# A minibinder against an AHH domain-containing protein

The starting design is a 69-residue minibinder that rests two helices against its target, an AHH domain-containing protein from Gammaproteobacteria.

Starting design: QKEKMEILFSLEEAASMIETILEDDDDARRAAASGAGSGAAPLSPSERRFYESIYRMLSEMIRRLERLL

Target sequence: MQAHHVIPVDIWKKHDSFFNSIGMGGSRDSIGNGIHIPGSQAAYKEGLGKGMAVFHSSKHDNYSNIVSDEISLIKDRFNAKELTAKEARIEVKKLQMDLKRRLWSGDVPKTKCGRIY

The binder's first helix follows a target helix rich in lysine and arginine. At one end, binder M5, L8 and F9 gather around target W104. At the other, binder E19, E23, D24 and D27 form salt bridges with a basic patch made of target K86, R89 and K93. The second helix meets target I31 and H36.

All structures and binding effects described here are computed, not measured. Each mutant is made from the template, the best design so far, and compared with it. Replaced positions always belong to the binder.

## 1. Positions 8, 20 and 69

The replacements are L to F at position 8, T to D at position 20 and L to I at position 69. L8 and L69 lie against target W104, L69 shares a backbone hydrogen bond with target K50, and T20 grazes target K93.

The predicted effect is negative. The mutant has no reliable placement on the target. Reshaping the side chains around W104 may disturb packing, but no single replacement can be blamed.

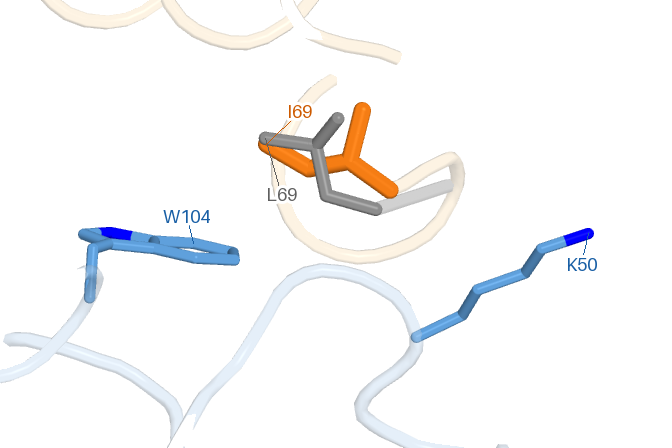
L to I at position 69 beside target K50 and W104, with the old side chain gray, the new one orange and target residues blue. Throughout, dashed lines are the polar contacts of just the one model drawn; the description keeps to bonds found in a majority of the models.

## 2. Positions 16 and 62

This mutant combines S to D at position 16 with I to Y at position 62. S16 only brushes target K93, while I62 rests on target I31.

The pair is predicted to be harmful, and the binder's placement becomes uncertain. Tyrosine may be too bulky beside I31, though the aspartate could also be responsible.

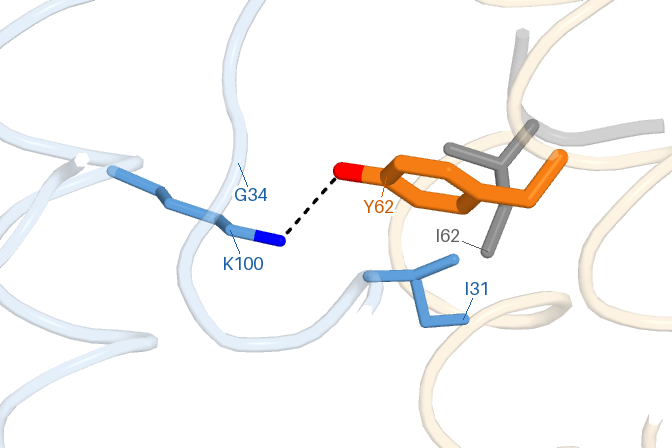
I to Y at position 62, with target I31, G34 and K100.

## 3. Position 20

T to Y at position 20 puts an aromatic ring where threonine just reaches target K93.

The predicted effect is strongly negative. No dependable arrangement of the complex emerges. A large ring plausibly fits poorly against the basic patch.

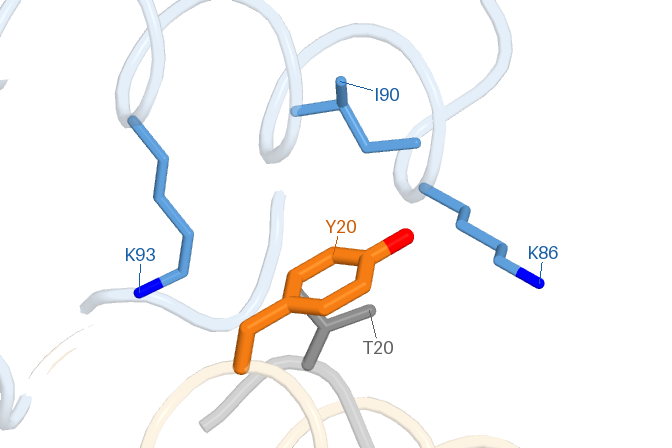
T to Y at position 20, with target K86, I90 and K93.

## 4. Position 59

On the second helix, S to R at position 59 replaces a serine in faint contact with target I31.

Arginine is predicted to be harmful, and its contacts cannot be assigned reliably. Its length, or its positive charge near a basic surface, may be the cause.

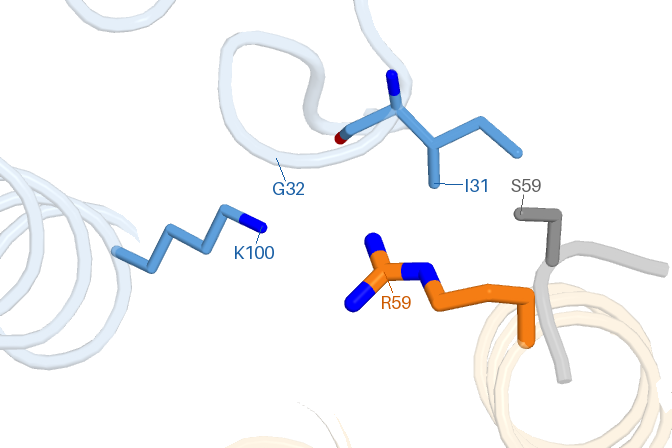
S to R at position 59, with target I31, G32 and K100.

## 5. Positions 23 and 66

Two acids become amides: E to Q at position 23 and E to Q at position 66. E23 forms salt bridges with target R89 and K93, and E66 lies against target H36 and hydrogen-bonds to it.

The predicted effect is positive, and this mutant becomes the template. Q23 stays against R89 and hydrogen-bonds to target S27 and K93. Q66 keeps the H36 contacts, while binder Q1 leaves target G51. An amide can both donate and accept hydrogen bonds, which may suit these sites, but neither replacement is tested alone.

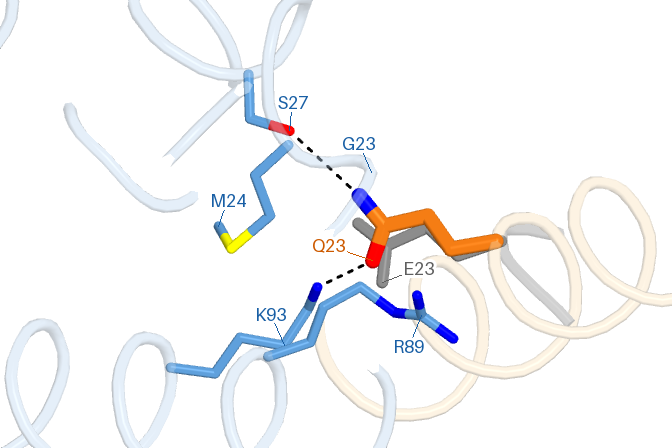
E to Q at position 23, with target G23, M24, S27, R89 and K93.

## 6. Positions 9 and 23

F to E at position 9 comes with Q to I at position 23. F9 nestles among target M97, K100, R101 and W104, and Q23 hydrogen-bonds to target S27 and K93.

Together they are predicted to be very harmful, leaving no trustworthy binding geometry. Glutamate lacks the ring's broad nonpolar face and isoleucine's side chain cannot hydrogen-bond, so either loss could matter.

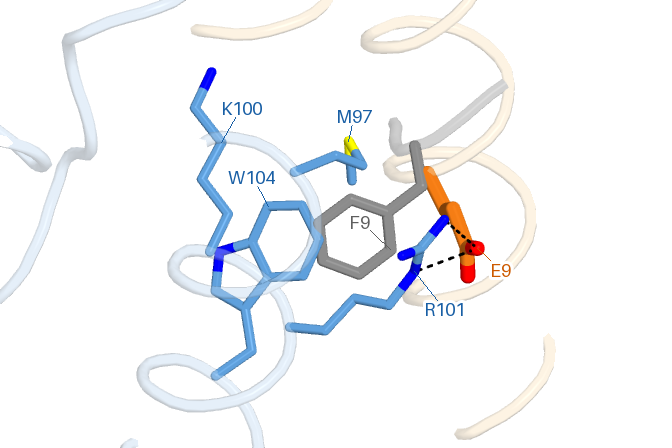
F to E at position 9, with target M97, K100, R101 and W104.

## 7. Position 13

E to W at position 13 replaces a glutamate that leans on target M97 without forming a salt bridge.

The replacement is predicted to be helpful and joins the template. W13 spreads across target K93, K94 and M97, probably because methionine and the hydrocarbon stems of lysines offer a good surface for a ring. Nearby, binder E12 shifts from M97 to target I31, binder A15 also meets I31, and binder S16 settles against K93. Binder Q23 loses its hydrogen bond to K93.

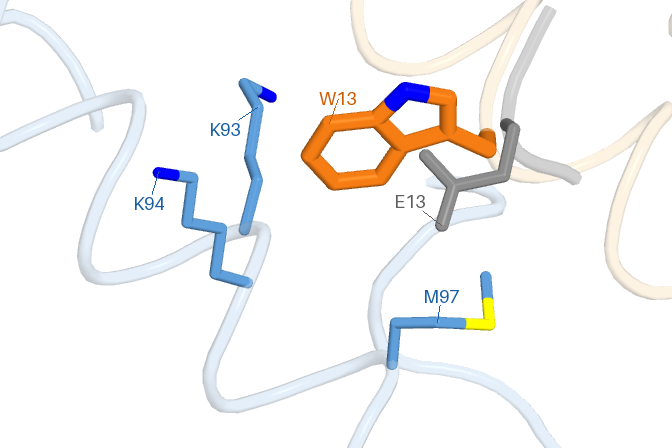
E to W at position 13, with target K93, K94 and M97.

## 8. Positions 12, 20 and 28

This mutant carries E to D at position 12, T to E at position 20 and A to I at position 28. In the template, E12 touches target I31 and pairs with target K100, T20 rests on target I90, and A28 makes no lasting contact.

The predicted effect is positive, so all three are carried forward. D12 keeps the K100 salt bridge and lies against target M97. E20 stays on I90 and adds salt bridges to target K86, R89 and K93, while I28 finds no steady partner. Binder S16 and Q23 gain hydrogen bonds to K93, whereas binder A15 leaves I31 and binder D24 loses its bridge to R89. The acid in the basic patch is a plausible source of the gain, though its share is not isolated.

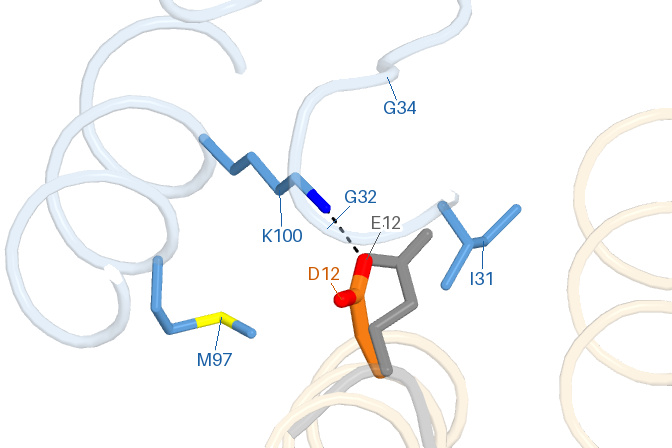
E to D at position 12, with target I31, G32, G34, M97 and K100.

## 9. Position 20

E to D at position 20 shortens the acid that bridges target K86, R89 and K93.

Shortening it is predicted to be harmful. D20 keeps target K86, R89 and I90 but loses K93, although binder D24 regains its bridge to R89. Since the charge is unchanged, glutamate's extra reach appears to matter.

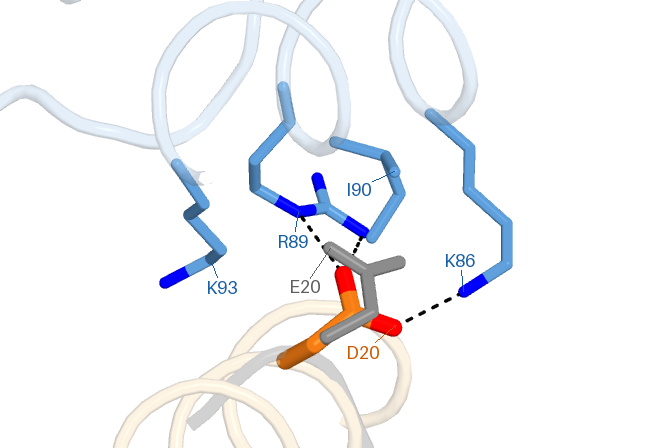
E to D at position 20, with target K86, R89, I90 and K93.

## 10. Positions 19, 20 and 27

The replacements are E to L at position 19, E to A at position 20 and D to V at position 27. E19 engages target S27 and K93, E20 spans the basic patch, and D27 pairs with target R89.

Here the predicted effect is strongly negative, and the binder has no clear seat on the target. Removing these acids together probably leaves the patch short of counter-charges.

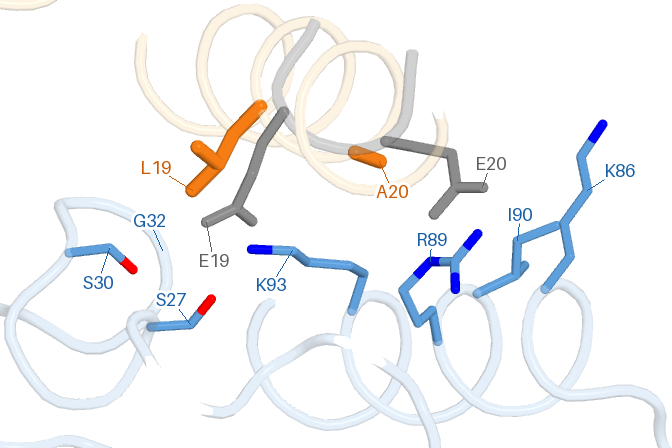
E to A at position 20 and E to L at position 19, with target S27, S30, G32, K86, R89, I90 and K93.

## 11. Positions 9, 16 and 66

F to H at position 9 is combined with S to W at position 16 and Q to H at position 66. F9 sits among target M97, K100, R101 and W104, while S16 and Q66 hydrogen-bond to target K93 and H36, respectively.

The combination is predicted to be very harmful. The complex is too uncertain to read contacts from. A more polar ring at position 9, crowding at 16 and altered hydrogen bonding at 66 are all possible causes.

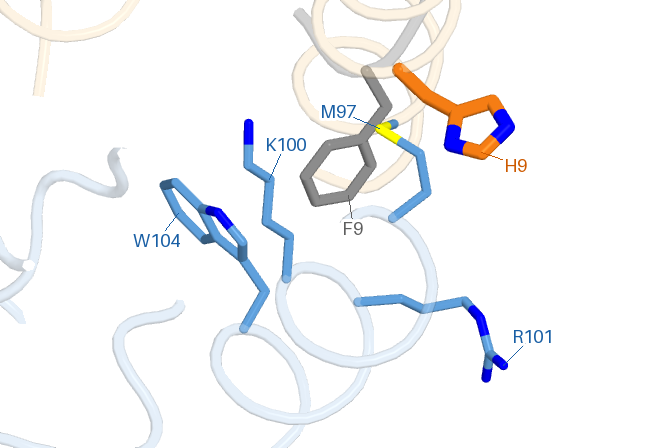
F to H at position 9, with target M97, K100, R101 and W104.

## 12. Positions 12 and 63

D to N at position 12 and R to Q at position 63 each remove a charge. D12 lies against target M97 and forms a salt bridge with target K100, while R63 skims target I31.

The pair is predicted to be harmless but brings no clear gain, so the template stays. N12 retains M97 and hydrogen-bonds to K100, and Q63 remains marginal. A hydrogen bond seems able to stand in for this salt bridge.

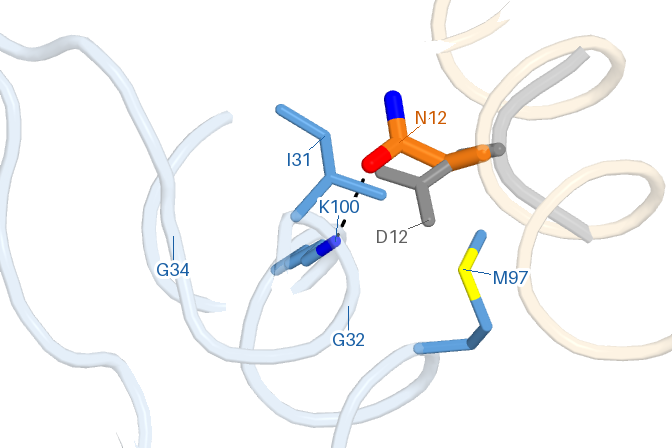
D to N at position 12, with target I31, G32, G34, M97 and K100.

## 13. Positions 12 and 27

This mutant has D to P at position 12 and D to E at position 27. The aspartates pair with target K100 and R89, respectively.

Its predicted effect is strongly negative, with no reliable docking arrangement. Proline tends to break helices and is the likelier cause, but the longer acid cannot be excluded.

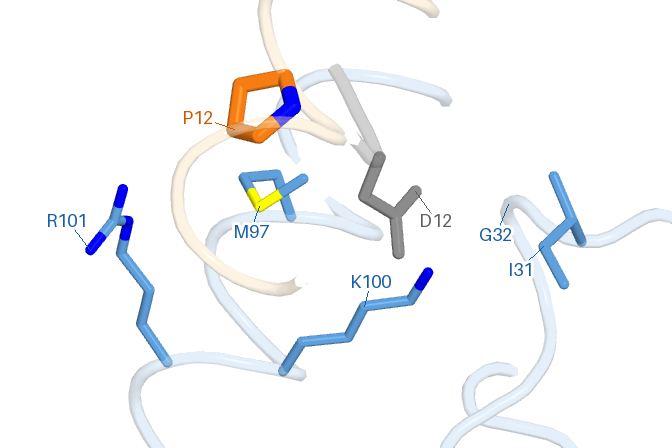
D to P at position 12, overlaid on the template's pose, with target I31, G32, M97, K100 and R101.

## 14. Position 24

D to K at position 24 reverses the charge of a residue paired with target K86.

The reversal is predicted to be very harmful, and the binder's position is left unresolved. Repulsion from target K86 and nearby R89 is a likely reason.

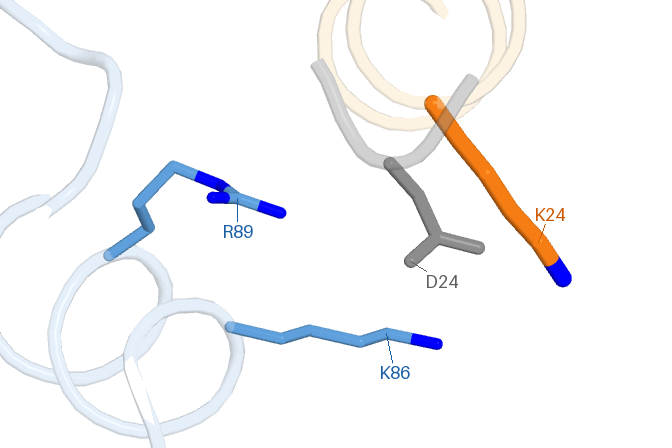
D to K at position 24, with target K86 and R89.

## 15. Position 24

D to M at position 24 gives the same partner of target K86 an uncharged side chain.

The predicted effect is negative, though less so than with lysine. The methionine rests against K86 and binder M17 meets target I90, but the salt bridges to K86 from both position 24 and binder E20 are gone. The order of acid, then neutral, then base suggests that charge governs this position.

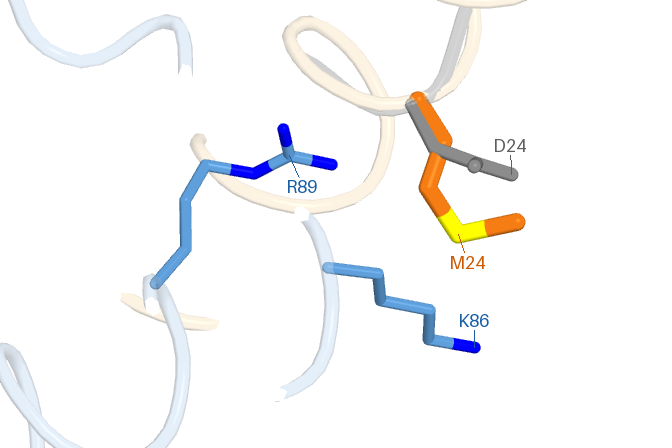
D to M at position 24, with target K86 and R89.

## 16. Position 16

S to A at position 16 removes the hydroxyl from a serine that contacts target K93, partly through a hydrogen bond involving the backbone.

The predicted effect is roughly neutral, and the template keeps serine. A16 still touches K93 without the hydrogen bond, while salt bridges from binder E20 to K93 and binder D24 to target K86 lapse. Small size may be enough here, but the contacts do not explain why those losses cost so little.

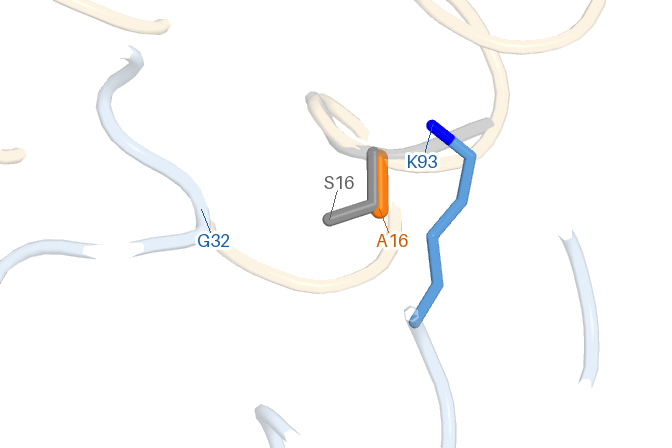
S to A at position 16, with target G32 and K93.

## 17. Position 17

M to W at position 17 enlarges a residue that only grazes target K93.

This tryptophan is predicted to be harmful. It finds no lasting target contact, binder S16 no longer presses on K93, and binder E20 now lies against target K86. The ring may unsettle its neighbours while adding no contact of its own.

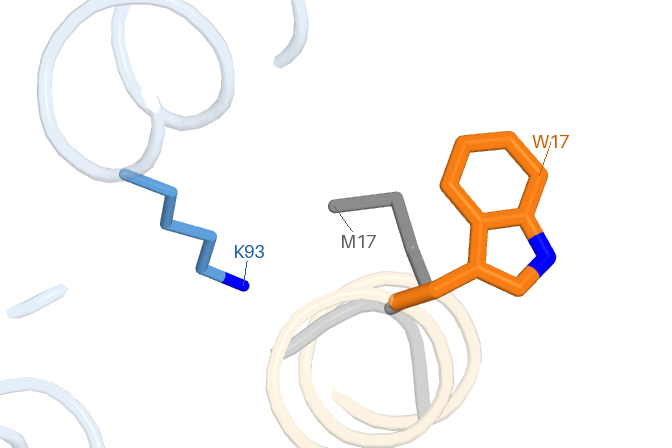
M to W at position 17, with target K93.

## What the target favors

The best design overall is mutant 8, predicted to bind far better than the start, with a confidently modelled interface. Its new residues are D12, W13, E20, Q23, I28 and Q66.

Final design: QKEKMEILFSLDWAASMIEEILQDDDDIRRAAASGAGSGAAPLSPSERRFYESIYRMLSEMIRRLQRLL

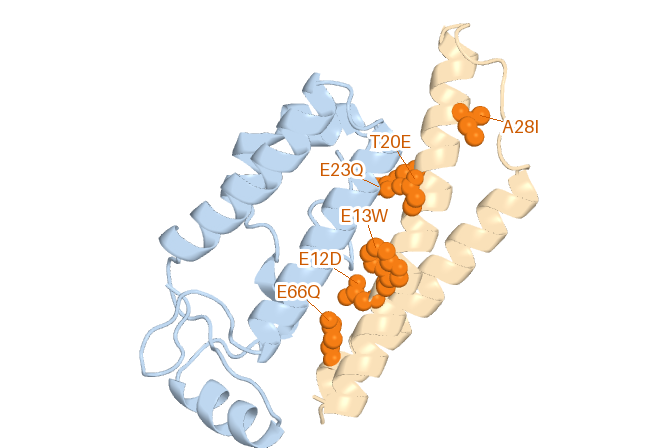
The final complex, with the target pale blue, the binder pale orange and side chains that differ from the start as orange spheres.

The predictions favor a first helix that is aromatic toward one end and acidic toward the other. Binder F9 covers target M97, K100, R101 and W104, with binder M5 alongside, and binder W13 covers target K93, K94 and M97. Facing target K86, R89 and K93, they favor glutamate's reach at position 20 and an acid at 24, flanked by binder E19 and D27. Single replacements support the choices at 13, 20 and 24, whereas the evidence for 9, 19 and 27 comes from combined ones.

Elsewhere, the favored pattern is a short polar partner for target K100 at position 12, a small residue at 16, and glutamines at 23 and 66 that hydrogen-bond to target S27 and H36, respectively. Binder Y55 and I62 supply packing against target I31.

The predictions argue against positive charge at 24 or 59, large rings at 17 or 20, and stripping the acidic cluster. Less directly, they also discourage polar residues at 9 and proline at 12.